The target was the C-terminal domain of transcription elongation factor GreA/GreB from Cyclobacteriaceae.

Target sequence: MQELKEKIFQAAIRQLKEKISLLQQERKAVSEGILEDTKSSAGDKFETGREMMTQDLKTIENTIEKLQEDLEEIYRVQSIKSNSEAVREGSLIQLGTDFFLISASIGQLEVDGKKYFLLSRNSPLGQLLIGKKKGENVLFRGKPQAILDVQ

Starting minibinder sequence: MSPELRELVRRIARGMSPEERRALARALREGSYEAFEEFYRRFKENPPGISSEDYFALMRLQGLF

Modelled complex:
Amino acid sequence: MQELKEKIFQAAIRQLKEKISLLQQERKAVSEGILEDTKSSAGDKFETGREMMTQDLKTIENTIEKLQEDLEEIYRVQSIKSNSEAVREGSLIQLGTDFFLISASIGQLEVDGKKYFLLSRNSPLGQLLIGKKKGENVLFRGKPQAILDVQ
Amino acid sequence: MSPELRELVRRIARGMSPEERRALARALREGSYEAFEEFYRRFKENPPGISSEDYFALMRLQGLF
């Protein structure tokens, strides 16, 4: 159980770091393209290309910042050491046939052939889950789903 | 609507009846978690075939998750 949560946190950390690394490479390529285009004597007809690359650069940078915030949130939640019967930040929950980790809202990932959904306590579903215990129901996909396990 | 959201919606809607498509369109316009839960509840005996994975992805692309 504690080993499984650690695997999930490590998988989340790896996924975020890989995404950040790829975006950092893309940022470098786009940045170098802007520098070459700025040095060009081709005239005004390439101005739209530079504007598009500048917008791309800004989008890339915003995405990197968001992913770094997500990574920091994962580390914060990972450091929470207490167990609880009630769902809280850091809980790993089985809701019906689905598995959720209350952490940062970073999407879904696969560990040992199983899929885990990661969402923050601030999400609508996270808010419905917080404070619930094994045996209680939570509405998900239009149906009451039983909380079968809380770790 | 982002390209990722448009593609997901198109894929999901392909298997839907006209009634289901109209209901999905209403939920997309409203954009709240409650609207999507109401959409899914409407068809609970014969759910629209949206997997947990697709539902989660849809909620994330809507900024709800």

Every structure and every effect on binding described here was computed rather than measured.

## Round 1: Phe65→Leu

Phe65→Leu, at the binder's C-terminus, underperformed in silico against the starting design, which remained the reference. Phenylalanine had rested against target Pro124, Leu125 and Phe140. Leucine kept Leu125 and the backbone hydrogen bond to target Ser105, but traded Pro124 and Phe140 for Leu119, and binder Arg60 lost its own bond to Ser105. A flat ring probably covered this nonpolar patch better.

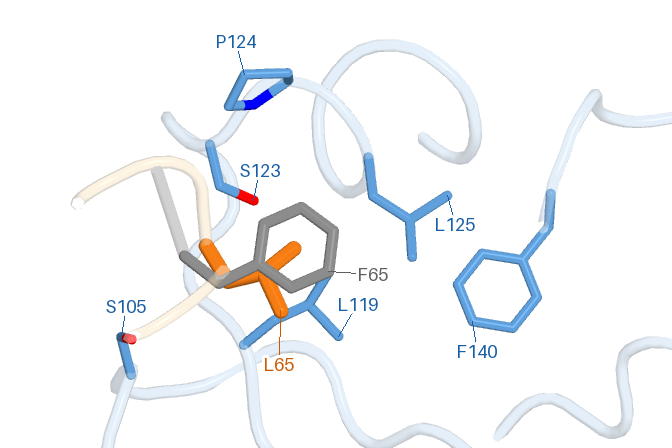
Phe65→Leu near target Leu119, Pro124, Leu125 and Phe140, with the old side chain gray, the new one orange and target residues blue. Throughout, dashed lines are the polar contacts of just the one model drawn; some don't hold up in repeat predictions, and the text doesn't count them.

## Round 2: Tyr33→Phe

Tyr33→Phe, in binder helix 3, outperformed the reference in silico and was carried forward. Tyrosine had contacted only target Pro124, whereas phenylalanine also reached Leu128 and Phe140. Removing the hydroxyl plausibly let the ring settle among these hydrophobic side chains without burying a polar group. Contacts shifted elsewhere too, including a new backbone hydrogen bond from binder Glu53 to target Gln108.

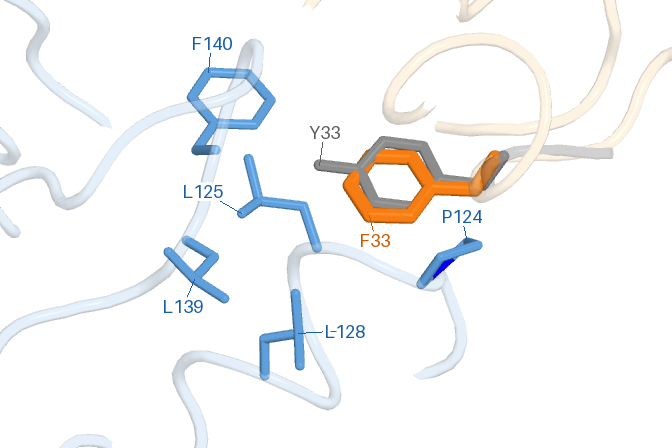
Tyr33→Phe beside target Pro124, Leu128 and Phe140.

## Round 3: Glu37→Ala

With Glu37→Ala in helix 3, the binder underperformed the new reference by a wide margin in silico. Glutamate had lain against target Phe140 and hydrogen-bonded to the backbone of Arg141 and Gly142. The variant could not be placed reliably on the target. Alanine's methyl group cannot form such bonds, which suggested that the carboxylate helped anchor the helix to this target loop.

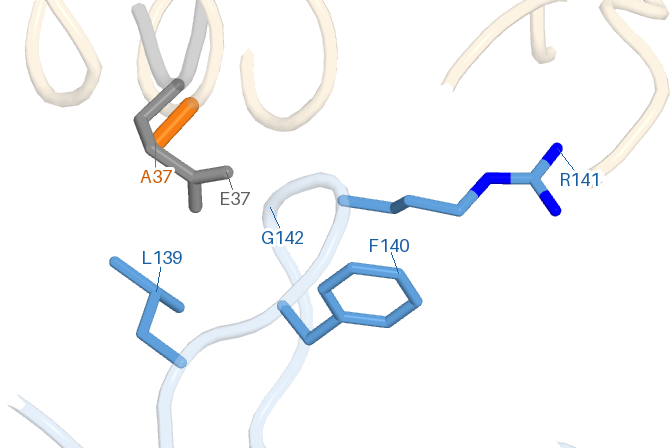
Glu37→Ala with target Phe140, Arg141 and Gly142.

## Round 4: Ser51→Asn

The binder loop change Ser51→Asn underperformed heavily in silico. Both residues only grazed target Arg141, so direct contacts did not explain the result. Elsewhere, binder Phe33 lost target Phe140, and binder Glu53 lost its bond to Gln108. Serine often caps the start of a helix, and replacing it just before helix 4 may have disturbed that helix's placement.

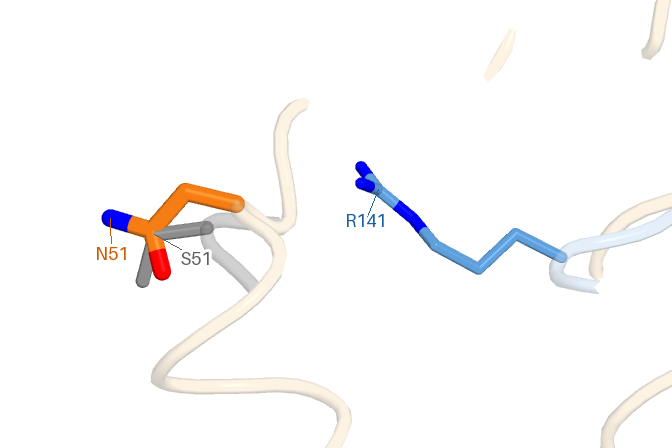
Ser51→Asn next to target Arg141.

## Round 5: Ser52→Ala

In silico, Ser52→Ala at the start of binder helix 4 greatly underperformed the reference. Serine had hydrogen-bonded to target Asp98 and Arg141 while touching Phe117. Alanine sat against Phe117 and Arg141 without those bonds, and binder Phe33 and Phe56 both lost target Phe140. The methyl group probably offered too little nonpolar surface to make up for the hydroxyl.

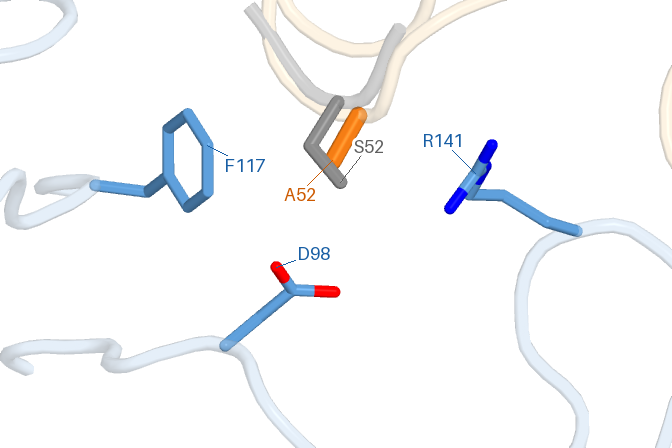
Ser52→Ala among target Asp98, Phe117 and Arg141.

## Round 6: Phe65→Tyr

Phe65→Tyr at the binder's C-terminus underperformed sharply in silico. The ring still met target Leu125 and Phe140, but the backbone hydrogen bond to Ser105 disappeared, and binder Phe33 and Phe56 came away from target Phe140. The added hydroxyl may have been hard to accommodate in this nonpolar patch, displacing the end of the chain.

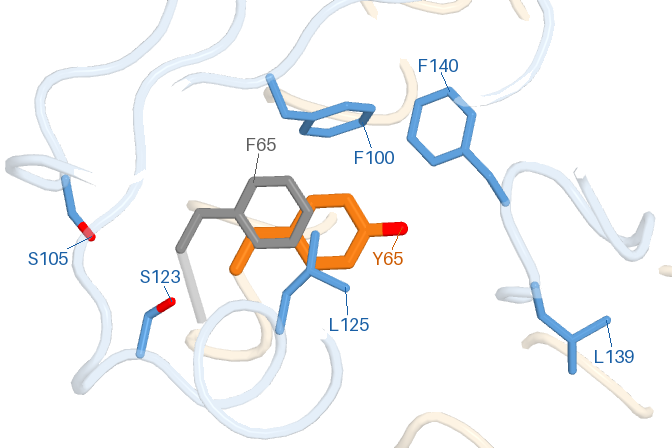
Phe65→Tyr near target Ser105, Leu125 and Phe140.

## Round 7: Tyr55→Val

The binder carrying Tyr55→Val in helix 4 strongly underperformed the reference in silico. Tyrosine had leaned on target Phe140 and Arg141, and with valine the prediction gave no dependable binding arrangement. An aromatic ring offers a broad face to both phenylalanine and arginine. Valine likely lacked the reach, and its branched shape is also less suited to a helix.

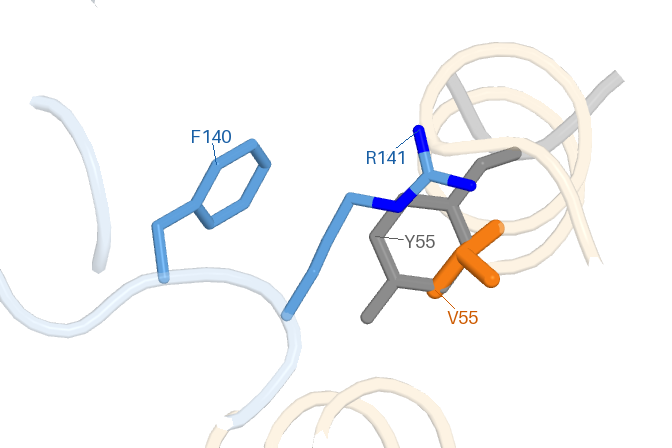
Tyr55→Val overlaid on the reference pose, with target Phe140 and Arg141.

## Round 8: Phe56→Ala

Phe56→Ala, in binder helix 4, performed about level with the reference in silico and was not kept. The ring had contacted target Asp98, Phe100, Phe117 and Phe140, while alanine met Gly107, Gln108 and Phe117. Binder Ser52 switched its hydrogen bonding from target Asp98 and Arg141 to Gln108, and binder Tyr55 gained Phe117. This rearrangement may have compensated for the missing ring.

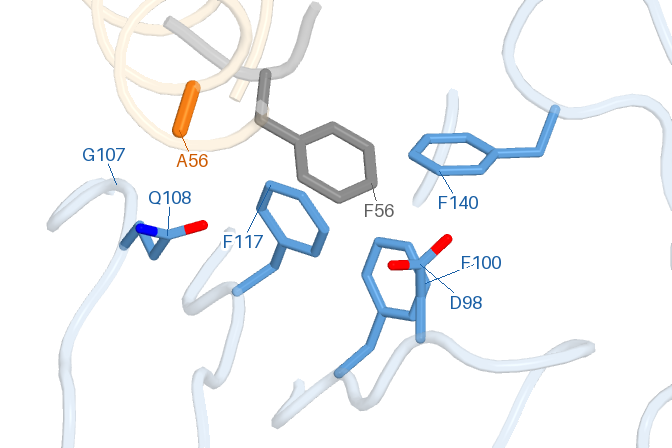
Phe56→Ala with target Phe100, Gly107, Gln108, Phe117 and Phe140.

## Round 9: Ser52→Ile

With Ser52→Ile in helix 4, the binder outperformed the reference in silico. Isoleucine gave up serine's hydrogen bonds to target Asp98 and Arg141 and instead nestled against Asp98, Phe117 and Phe140. Binder Phe56 moved from target Asp98 and Phe140 to Gly107 and Leu119. Unlike alanine, isoleucine was apparently large enough to bridge the target's aromatic rings and repay the lost bonds. This design, carrying Phe33 and Ile52, became the reference.

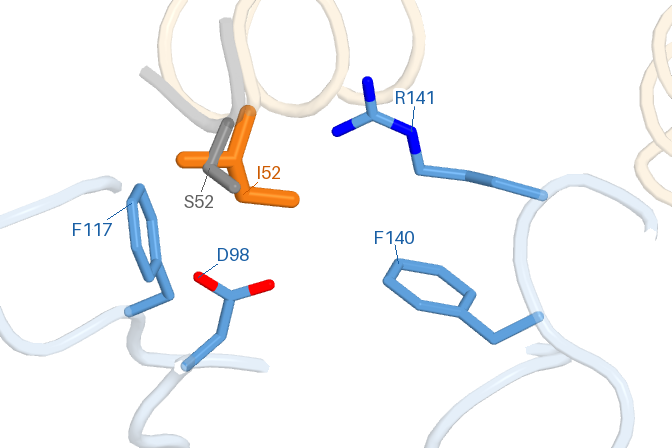
Ser52→Ile among target Asp98, Phe117, Phe140 and Arg141.

## Round 10: Lys44→Tyr

Lys44→Tyr, in the binder loop after helix 3, underperformed the updated reference severely in silico. Lysine had made no lasting contact with the target, yet the tyrosine variant could not be positioned with any certainty. The contacts offered no explanation for this.

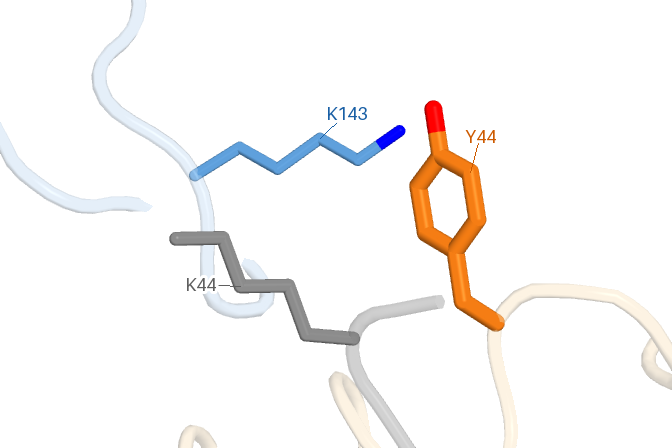
Lys44→Tyr superimposed on the reference pose, near target Lys143.

## Round 11: Lys44→Gln

At the same loop position, Lys44→Gln roughly matched the reference in silico and was not adopted. Where lysine had lacked a stable partner, glutamine merely brushed target Gly142 and Lys143. The positive charge therefore seemed dispensable, and a flexible polar side chain may have suited this loop better than a bulky ring.

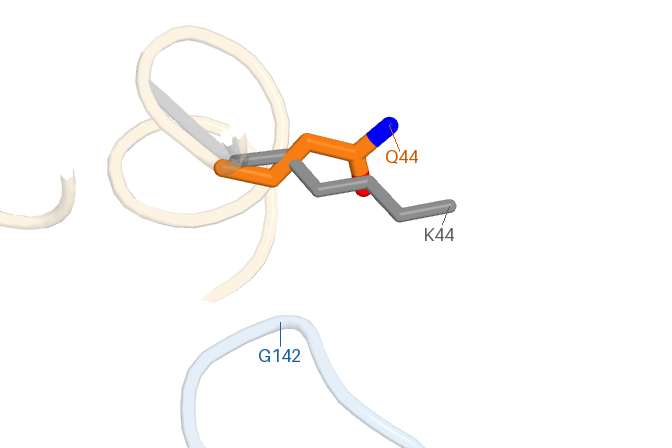
Lys44→Gln near target Gly142.

## Round 12: Phe65→Arg

In silico, the C-terminal change Phe65→Arg underperformed by a large margin. In the reference, binder Phe65 covered target Pro124 and Leu125 and made a backbone hydrogen bond to Ser105. No trustworthy complex emerged with arginine, whose charge was probably costly to bury there. Together with leucine and tyrosine, it pointed to a preference for a purely nonpolar ring.

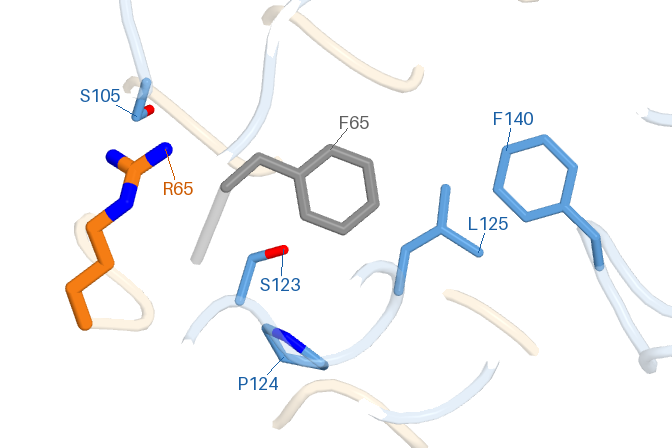
Phe65→Arg overlaid on the reference pose, with target Ser105, Pro124 and Leu125.

## Round 13: Phe56→Leu

Phe56→Leu in binder helix 4 greatly underperformed the reference in silico. Leucine retained target Phe100 and Phe117 but exchanged Gly107 and Leu119 for Phe140. Binder Arg60 also lost its hold on target Ser105 and Gly107. Size alone was an unlikely cause, since alanine had been tolerated, although that was before Ile52 was introduced. Leucine may have seated the helix differently without allowing a compensating rearrangement.

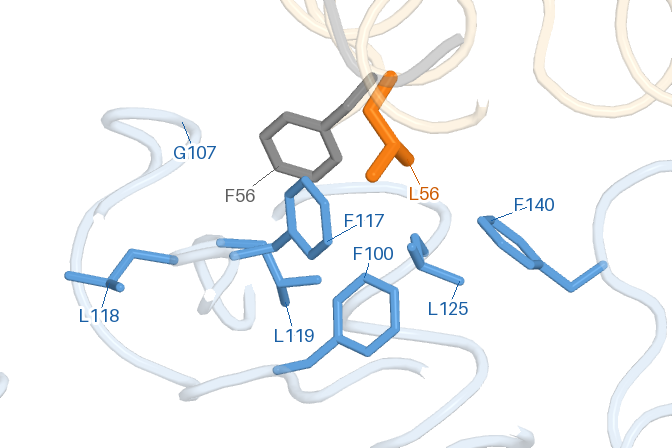
Phe56→Leu among target Phe100, Gly107, Phe117, Leu119 and Phe140.

## Round 14: Ile52→Phe

The helix 4 change Ile52→Phe underperformed in silico. Phenylalanine kept isoleucine's contacts with target Asp98, Phe117 and Phe140 and added Phe100 and Arg141, but binder Phe56 lost Phe100. The larger ring may have crowded its neighbor, so that touching more of the target did not amount to a better fit.

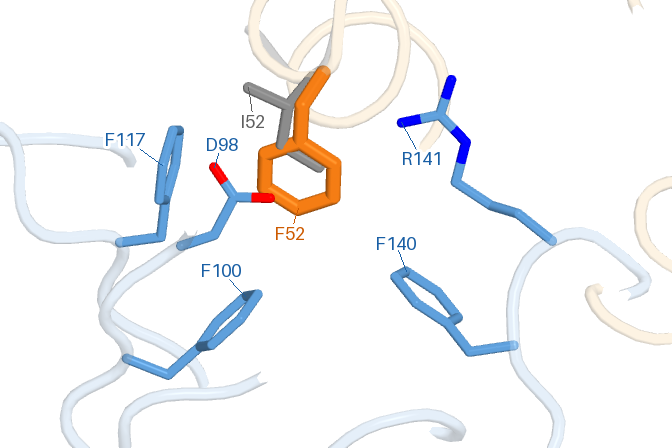
Ile52→Phe with target Asp98, Phe100, Phe117, Phe140 and Arg141.

## Round 15: Phe56→Met

With Phe56→Met in helix 4, the binder underperformed heavily in silico. Phenylalanine had spanned target Phe100, Gly107, Phe117 and Leu119, whereas the methionine variant's placement was too uncertain to interpret. Methionine is hydrophobic but flexible. As with leucine, the result suggested that an aliphatic chain could not stand in for the flat ring, at least alongside Ile52.

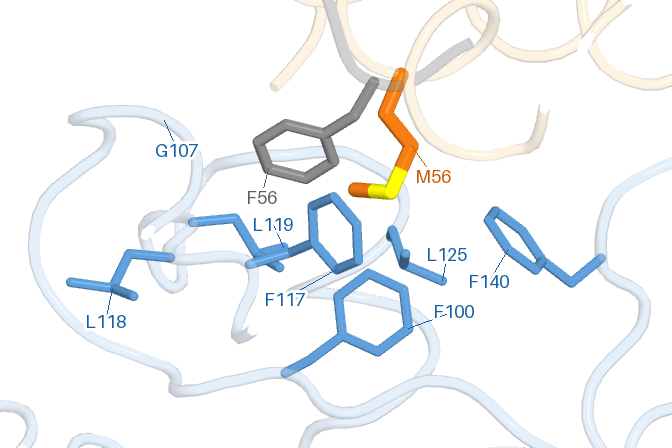
Phe56→Met superimposed on the reference pose, with target Phe100, Gly107, Phe117 and Leu119.

## Round 16: Ile52→Tyr

Ile52→Tyr, at the start of binder helix 4, strongly underperformed the reference in silico. Isoleucine had fitted against target Asp98, Phe117 and Phe140, and tyrosine yielded no reliable binding geometry. If phenylalanine was already too bulky here, an added hydroxyl plausibly worsened the crowding.

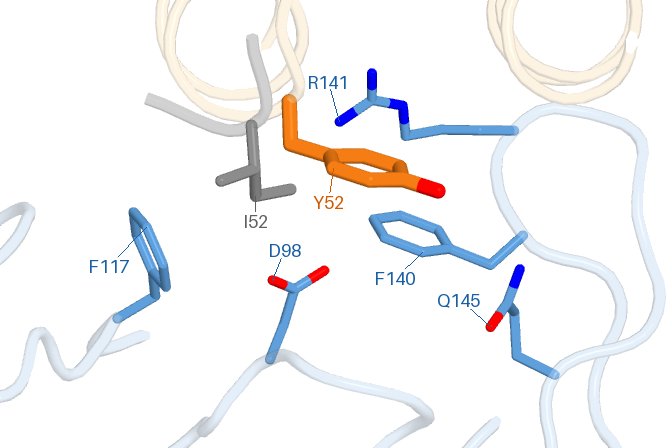
Ile52→Tyr overlaid on the reference pose, near target Asp98, Phe117 and Phe140.

## Round 17: Arg60→Glu

The charge reversal Arg60→Glu in binder helix 4 underperformed in silico. Arginine had hydrogen-bonded to the backbone of target Ser105 and stretched along Ile106 and Gly107. Glutamate bonded to the Gly107 backbone instead, and binder Phe56 lost target Leu119. A carboxylate accepts hydrogen bonds where arginine donates them, which probably explained the loss of the Ser105 link.

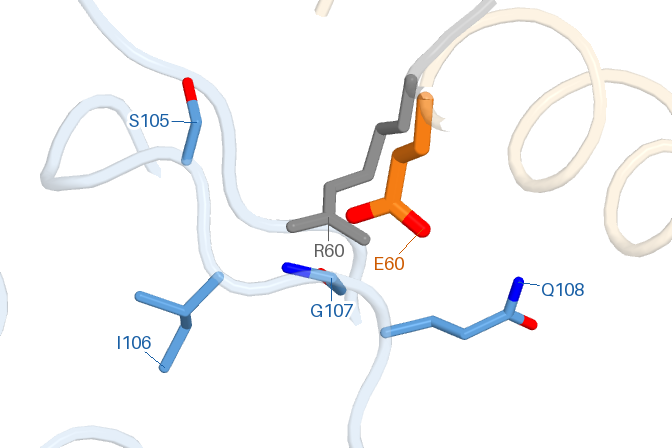
Arg60→Glu beside target Ser105, Ile106, Gly107 and Gln108.

## Round 18: Arg60→Gln

Arg60→Gln was about on par with the reference in silico, and arginine was retained. Glutamine lost the packing against target Ile106 and Gly107 but preserved the hydrogen bond to the Ser105 backbone, while binder Glu53 gained a backbone bond to target Gln108. Donating a hydrogen bond thus seemed to matter more here than carrying a positive charge.

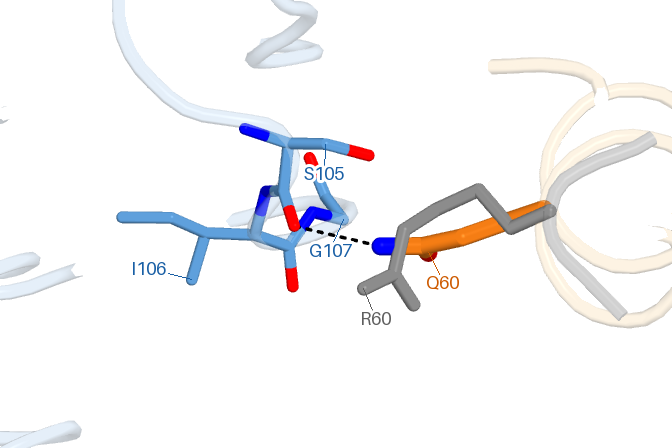
Arg60→Gln beside target Ser105, Ile106 and Gly107.

## Round 19: Glu37→Gln

In silico, Glu37→Gln in binder helix 3 underperformed the reference. Glutamine bonded to the backbone of target Leu139 in place of Arg141 and Gly142, and neither it nor binder Phe33 stayed against Phe140. Although similar to glutamate in size, it probably could not match the carboxylate as an acceptor for this loop's backbone NH groups.

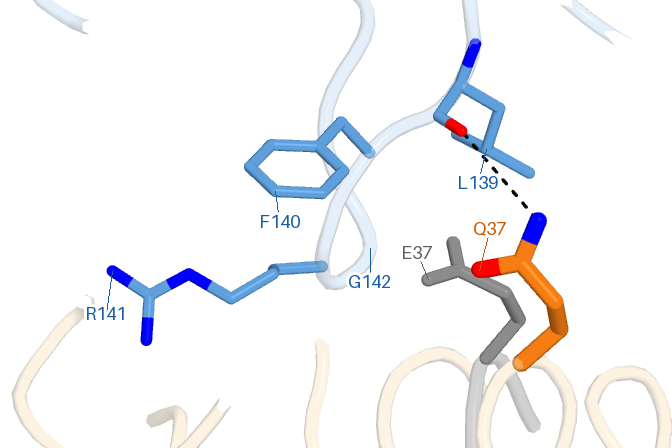
Glu37→Gln with target Leu139, Phe140, Arg141 and Gly142.

## The final design and what the predictions favored

The best design was the reference established in round 9, which combined Tyr33→Phe and Ser52→Ile. It far outperformed the starting design in silico, and its interface was predicted with confidence.

Final sequence: MSPELRELVRRIARGMSPEERRALARALREGSFEAFEEFYRRFKENPPGISIEDYFALMRLQGLF

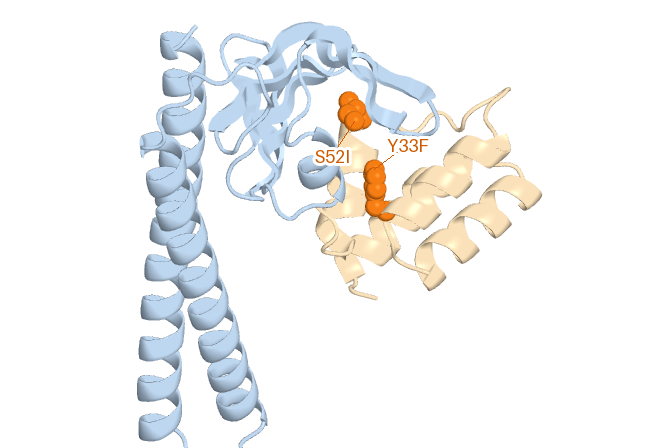
The final complex, with the target pale blue, the binder pale orange and the side chains from Tyr33→Phe and Ser52→Ile as orange spheres.

The predictions favored closely fitted hydrophobic side chains over the target's nonpolar surface. On the binder, that meant phenylalanine at 33 against target Pro124, Leu128 and Phe140, isoleucine at 52 against target Phe117 and Phe140, and phenylalanine at 65 against target Pro124 and Leu125. Binder Tyr55 supplied a ring for target Phe140 and Arg141. With Ile52 present, binder Phe56 was the best tested fit to the target strands around Phe100 and Phe117, although alanine had been tolerated alongside Ser52.

The favored polar side chains engaged the target's backbone: a carboxylate at binder position 37 for Arg141 and Gly142, and a donor such as arginine or glutamine at 60 for Ser105. The final model also included a salt bridge from binder Glu53 to target Lys115, and contacts from binder Tyr40 and Ile50 to target Arg141, though no round tested these positions.

The predictions disfavored ring hydroxyls at binder positions 33 and 65, leucine or arginine at 65, alanine or aromatic rings at 52, valine at 55, leucine or methionine at 56, loss of the carboxylate at 37, and a negative charge at 60. They also argued for care in the binder's loops, where Ser51→Asn and Lys44→Tyr carried large predicted costs although the original residues had little or no contact with the target.